Mutating a nanobody against a Ruminococcus gnavus response regulator

The target, from a LytR/AlgR family response regulator transcription factor: MIRIGIVDDEEIMRLKIHQCIKEILKEQESVEIRSYDCAEDFLEEVQKKTRFDILFSDIQMLEMNGLELGKRLQKDVPNLYIIYITAYMEYAVESYKISAYQYILKEDMEIRLPQITRKLLNQIQHEYAQFRIVGTNGIQKKIYFRDIIYGKRKIASTCSKSSDVR

The starting nanobody, numbered sequentially along its chain: QVQLQESGGGLVQPGGSLRLSCAASGRTFSTSAASWFRQAPGKEREFVAVAGRSPSSTFYADSVQGRFTVSRDDAKNTVYLQMNSLKPEDTAVYYCAIYPVGSSNVLSDYWGQGTQVTVSA

This is the structural model for those sequences.
């Protein structure tokens, strides 16, 4: 199941993003969409170990803005695809520093959001289709490539390679 | 569990009107949005209208703007779609959907079974 988060302090924008996503979903696709009216509530879900694959976020929000949200998520959830959807071009330079997947102006959303979302859904589904089964004596686990792709960039990873030990 | 019951579909002549209803059980609308989609034979499902929690969060697909009106009655957990000036192109199965839009909503989208609208000369 692919989980998409939407963070925008305006309900109409959360609904517009939601509807654009719903229009491109195929009936057999297992996709869950959750929306949040502030960055802090999204972070609370991440702290509860809810896994997200895609985040659509506005930038200009009252308490924590979307760029601050992205900085926190880039460190803590490196396999999360972040797409900014905003009315403001001046944040484009700052978004390079966060390594956002895409930056979309709200005026372009109806054209660009469906295309980007379909591309990401296909890519994430492919990443989840790659797995190995490990274990013995009737205890078996799937280890998805999606879950380990970004861990390979860590500097001190010699202690974390493991196949498995159990 | 949430269940959705659509009603009000039928056969109507071009230029006519219909009012669709969607009643929800097991969930109040106060924490959710309610929307209408439609699917014509051989076509992809398309967005029609959404009623958010406030009137300022209501919007329509371009193809129905000015002809269709979505409304909600939170006391009855019901959303309505008033369809005026119907055209043959509006012929489709109409689906109601309800989904969370606030931070405390964790439910997935729910769909109704659909109600057929046929606009024929």

The site centred on a helical stretch of the target, where hydrophobic Ile12 and Leu15 lay among Glu11, Arg14, Lys16, His18, Gln19, Lys22 and Glu23, with a strand nearby. The nanobody met it with CDR and framework residues. All structures and binding effects described here were computed, not measured. Each mutant was built on, and compared with, the best design so far, called the incumbent.

Tyr99Lys, in CDR3, made predicted binding much weaker. The tyrosine had rested against the target's Leu15 and His18 and hydrogen-bonded to Gln19. The mutant could not be docked with confidence, so its contacts were unknown, but a positive charge may have been unwelcome near the target's Lys22.

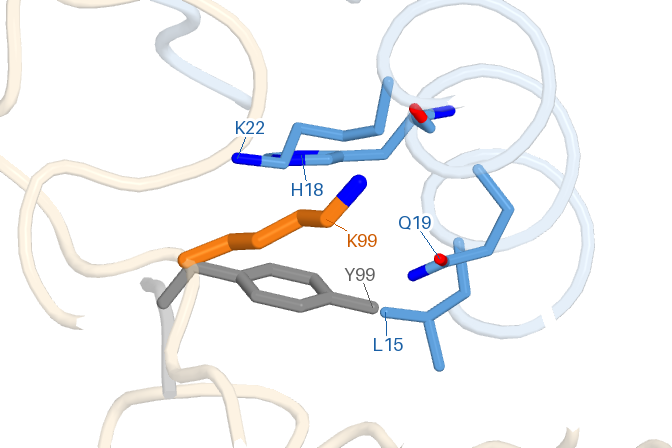
Tyr99Lys overlaid on the incumbent's pose near target Leu15, His18, Gln19 and Lys22, with the old side chain gray, the new one orange and target residues blue. Each close-up shows one of several predicted models, with close polar atoms joined by dashes; a bond that most other predictions lack is treated as absent in the text.

Ser57Arg in CDR2, together with Tyr99Arg, produced a large predicted loss. Ser57 had hydrogen-bonded to the target's Glu11 and touched Ile12. Two long cations now faced a helix that already carried several, and no reliable complex emerged. Either mutation could have been responsible.

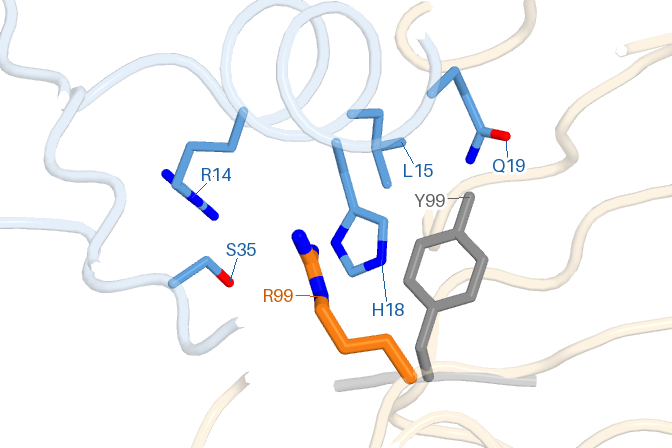
Tyr99Arg overlaid on the incumbent's pose, with target Arg14, Leu15, His18, Gln19 and Ser35.

With Ala33Ser, in CDR1, predicted binding fell sharply. The alanine's methyl group had sat against the target's Leu15, and the mutant had no dependable placement. A hydroxyl pressed against a leucine gives up water without finding a new partner, which may explain why so small a change mattered.

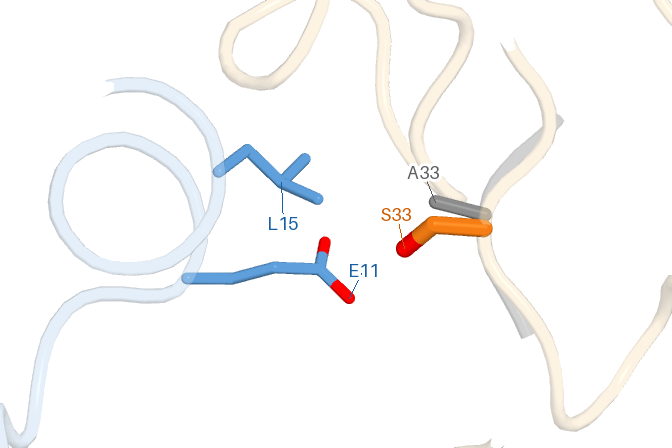
Ala33Ser overlaid on the incumbent's pose, beside target Glu11 and Leu15.

Gly102Tyr, in CDR3, left predicted binding essentially unchanged. The glycine had grazed the target's Arg14 and Ser35, and the tyrosine only grazed Ser35 and Asp37. The binder's Ser54 gained a backbone hydrogen bond to Glu11, while its Ser103 stopped packing against Asp41. The ring apparently found little to bury, and the incumbent stayed.

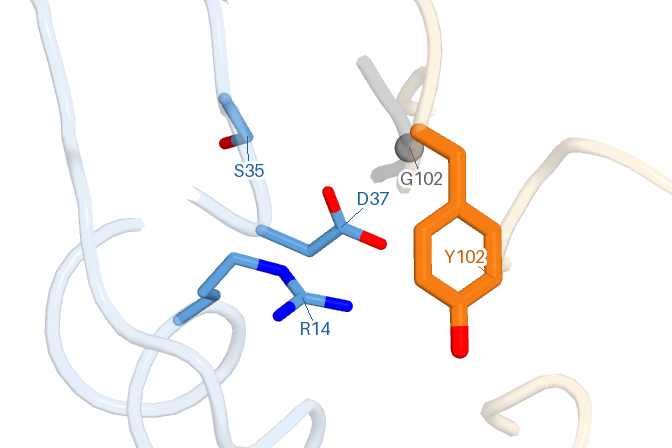
Gly102Tyr with target Arg14, Ser35 and Asp37.

Asp109Leu, in CDR3, weakened predicted binding greatly. The aspartate had formed a hydrogen bond with the target's His18 and a salt bridge with Lys22. Leucine is similar in size but can make neither, a plausible reason why the mutant's position on the target was left uncertain.

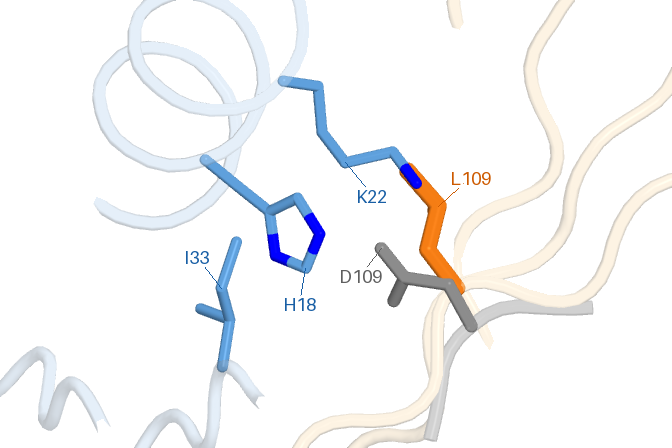
Asp109Leu overlaid on the incumbent's pose, near target His18, Lys22 and Ile33.

Phe59Asn, in CDR2, brought a steep predicted loss. The phenyl ring had spread across the target's Ile12, Leu15, Lys16 and Gln19. No trustworthy pose was found for the mutant, probably because a short, polar amide could not cover that largely nonpolar patch.

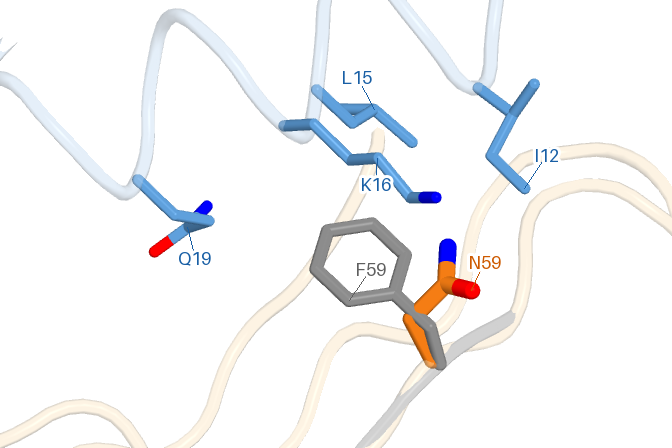
Phe59Asn overlaid on the incumbent's pose, with target Ile12, Leu15, Lys16 and Gln19.

When Ser56Arg in CDR2 was paired with Tyr99His, predicted binding was far weaker. Ser56 had only brushed the target's Ile12, whereas Tyr99 had contacted Leu15, His18 and Gln19. Histidine kept a ring there, though a smaller and more polar one. With no reliable complex, its effect could not be separated from that of the added arginine.

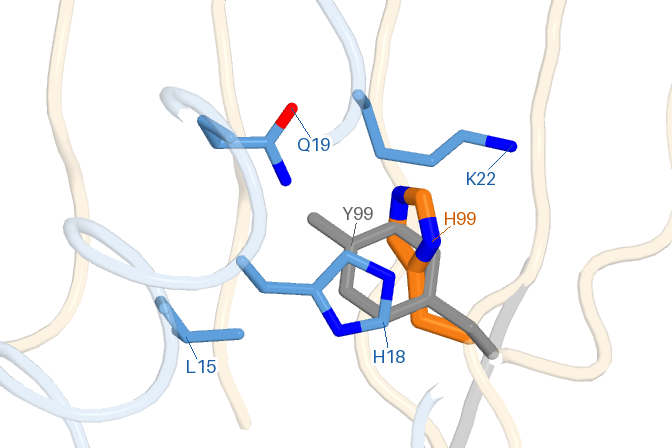
Tyr99His overlaid on the incumbent's pose, with target Leu15, His18, Gln19 and Lys22.

Ser56Gly with Ser103Ala, in CDR3, also gave a large predicted loss, and no settled pose. Ser103 had lain against the target's Tyr36 and hydrogen-bonded to Asp37 and Asp41, bonds that an alanine side chain cannot make. Glycine may also have loosened CDR2, so the cause remained open.

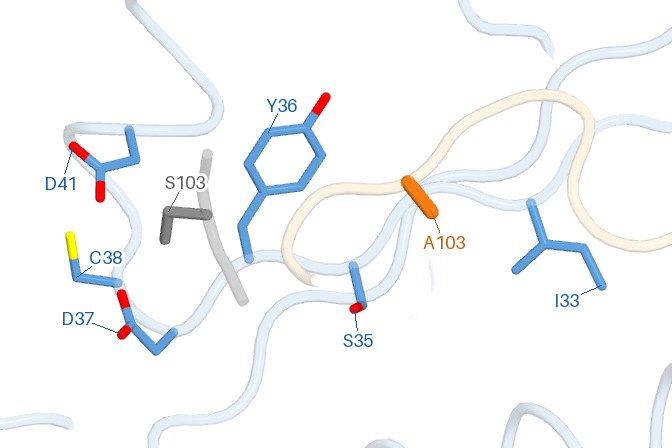
Ser103Ala overlaid on the incumbent's pose, with target Ile33, Ser35, Tyr36, Asp37, Cys38 and Asp41.

Ser57Leu combined with Val106Arg, in CDR3, left predicted binding much weaker. Leucine removed the hydroxyl that had bonded to the target's Glu11, and arginine put a positive charge where valine had leaned on the target's Arg34. Either might have hurt, and the mutant was not placed well enough to tell.

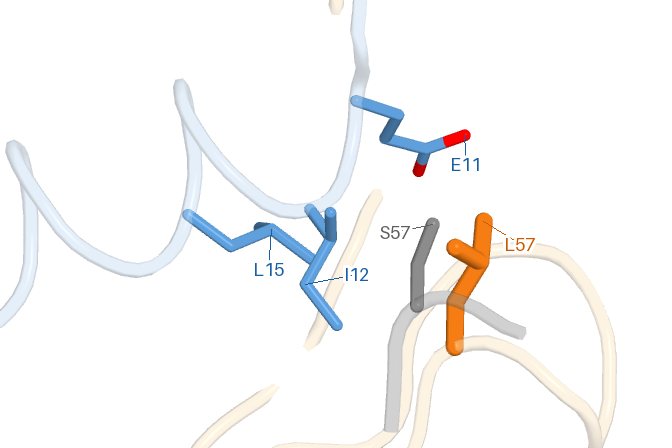
Ser57Leu with target Glu11, Ile12 and Leu15.

Tyr99Ser made predicted binding stronger, and the mutant became the incumbent. Serine only brushed the target's Leu15 and His18, and the tyrosine's bond to Gln19 was gone. However, the binder's Pro100 now packed against His18 and its framework Phe37 against Glu23. A small, neutral residue seemed to let its neighbours settle closer, which the larger lysine, arginine and histidine presumably could not do. A residue with many contacts was therefore not necessarily the best occupant of its position.

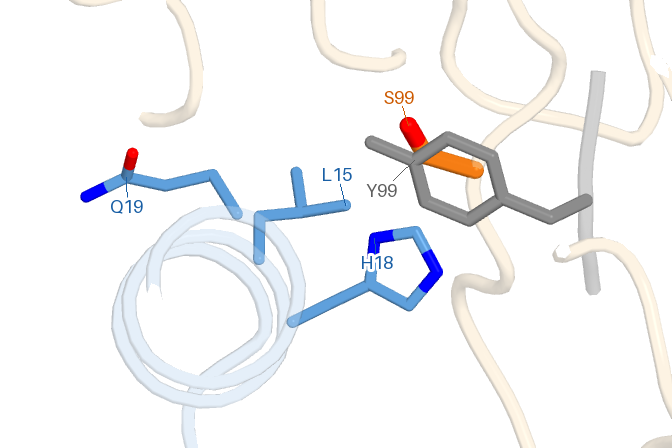
Tyr99Ser with target Leu15, His18 and Gln19.

Phe59Trp caused a large predicted loss. Tryptophan still covered the target's Ile12, Leu15 and Lys16 and now hydrogen-bonded to Gln19. The binder's Ser108 gained a bond to Glu32, and its Asp109 recovered the salt bridge to Lys22, which the incumbent lacked. Yet Arg53 in CDR2 lost its packing and backbone hydrogen bond with Glu11. The larger ring may have displaced that loop. Together with the asparagine result, this suggested a patch suited to phenylalanine in both size and character.

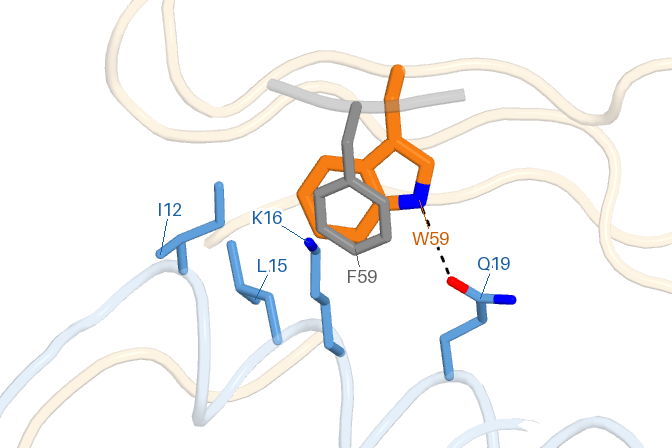
Phe59Trp with target Ile12, Leu15, Lys16 and Gln19.

For Val106Thr with Asp109Asn, predicted binding dropped heavily, and no convincing complex was obtained. In this incumbent, Val106 only skimmed the target's Glu32, Ile33 and Arg34, and Asp109 only skimmed Val31, so the contacts explained little. Removing a negative charge in the region of Lys22 may have mattered, but the threonine was not tested alone.

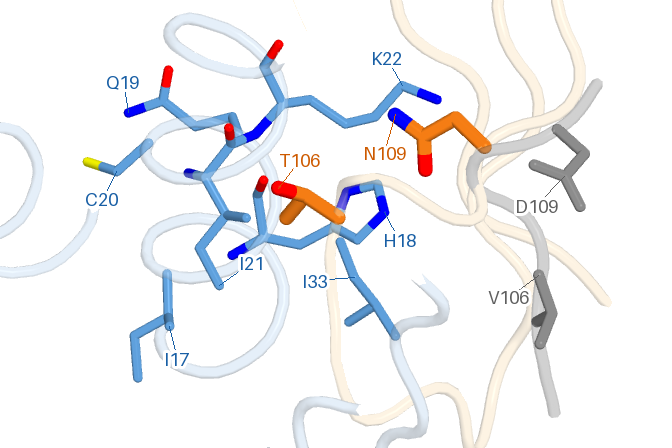
Val106Thr and Asp109Asn overlaid on the incumbent's pose, with target Ile17, His18, Gln19, Cys20, Ile21, Lys22 and Ile33.

Val106Ile yielded a predicted gain and was carried forward. The valine's light touch on the target's strand gave way to an isoleucine with no persistent target contact. Elsewhere, the binder's Ser99 gained a hydrogen bond to Lys22 and Asp109 regained its salt bridge to the same lysine, while Phe59 lost its packing on Gln19 and Ser103 its bond to Asp37. The benefit was probably indirect, through a shift of CDR3 towards Lys22.

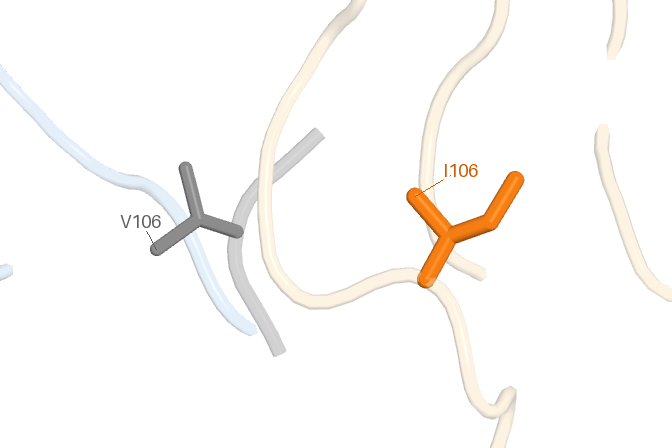
Val106Ile, with the previous binder overlaid on the new pose and no target residue near enough to draw.

Ser56Val together with Ala97Ser, in CDR3, strengthened predicted binding, and both entered the incumbent. Valine brushed the target's Ile12 much as serine had. At position 97, the alanine's marginal contact with the target's Lys22 became a hydrogen bond. Lysine's ammonium group can donate to several oxygens at once, so this bond was the likelier source of the gain, although neither mutation was isolated.

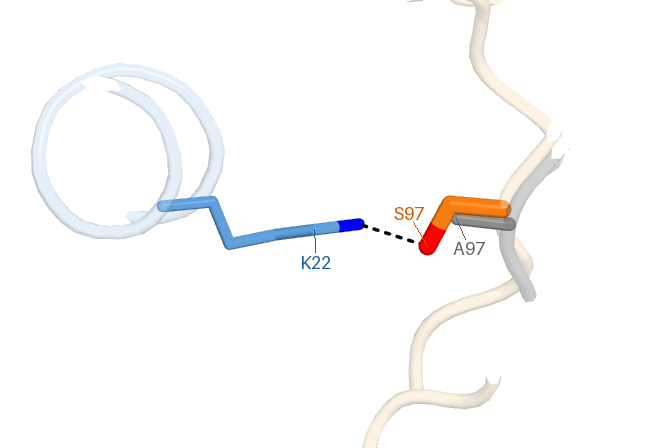
Ala97Ser with target Lys22.

Ser97Thr with Ile98Phe, its neighbour in CDR3, made predicted binding far weaker. Threonine kept the bond to the target's Lys22 and added packing against it, while phenylalanine, like isoleucine, hardly reached that lysine. The binder's Ser99 and Pro100 both lost their packing on His18, and Arg53 lost its backbone bond to Glu11. Added bulk at one or both positions may have pushed CDR3 out of place.

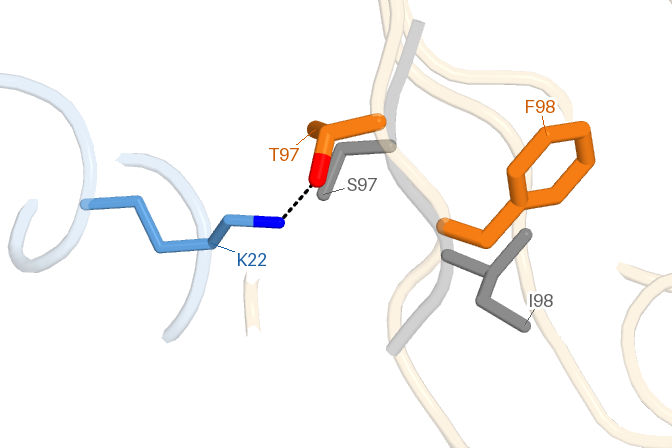
Ser97Thr and Ile98Phe with target Lys22.

Ser97Asn led to a large predicted loss. Asparagine also hydrogen-bonded to the target's Lys22, and the binder gained contacts from Val50 to Leu15 and from the Ser54 backbone to Glu11. But its Ser35 and Phe37 lost hold of Gln19, and its Arg45 lost a bond to the backbone of Leu25. The longer side chain seemingly kept its own bond at the expense of the surrounding fit.

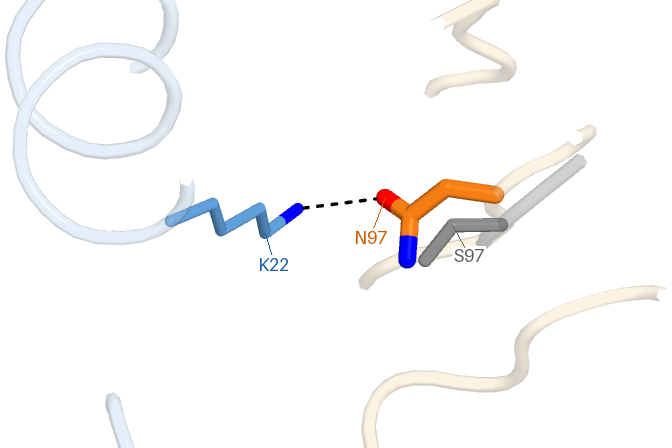
Ser97Asn with target Lys22.

The best design overall carried Ser56Val, Ala97Ser, Tyr99Ser and Val106Ile. Its predicted binding was far stronger than that of the starting nanobody, and its interface was modelled with confidence.

Its sequence: QVQLQESGGGLVQPGGSLRLSCAASGRTFSTSAASWFRQAPGKEREFVAVAGRSPVSTFYADSVQGRFTVSRDDAKNTVYLQMNSLKPEDTAVYYCSISPVGSSNILSDYWGQGTQVTVSA

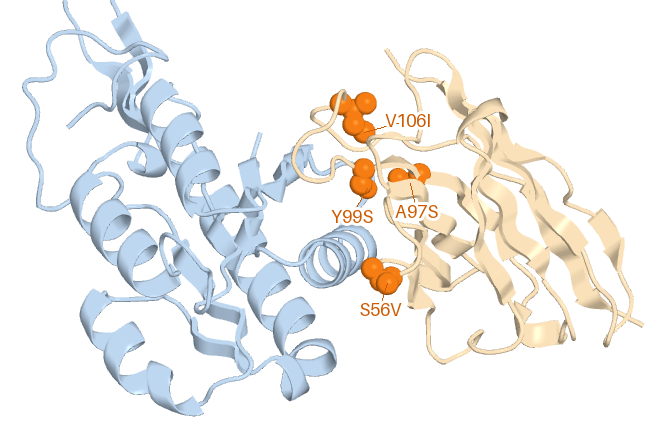
The whole final complex, with the target pale blue, the binder pale orange and the side chains that differ from the start as orange spheres.

The predictions favored a binder that surrounded the target's Lys22 with small oxygen-bearing side chains. The binder's Ser35, Ser97 and Ser99 hydrogen-bonded to it, Asp109 supplied the countercharge, and Phe37 and Trp111 packed against it. Beside it, the target's His18 was held by Ser99, Pro100 and Asp109. The target's Ile12 and Leu15 called for closely fitting nonpolar partners, with phenylalanine at binder position 59 and alanine at 33. At one end of the helical stretch, the binder's Arg53 paired with Glu11, and at the other, framework Arg45 and Phe47 gripped the region from Lys22 to Leu25. Isoleucine was favored at 106, apparently for its effect on the loop.

The predictions disfavored polar replacements facing Leu15, a cation at position 99, removal of the charge at 109, and side chains larger than serine at 97 or phenylalanine at 59. Above all, they favored preserving the fit along the whole helix, since a new contact at one position often failed to make up for those lost elsewhere.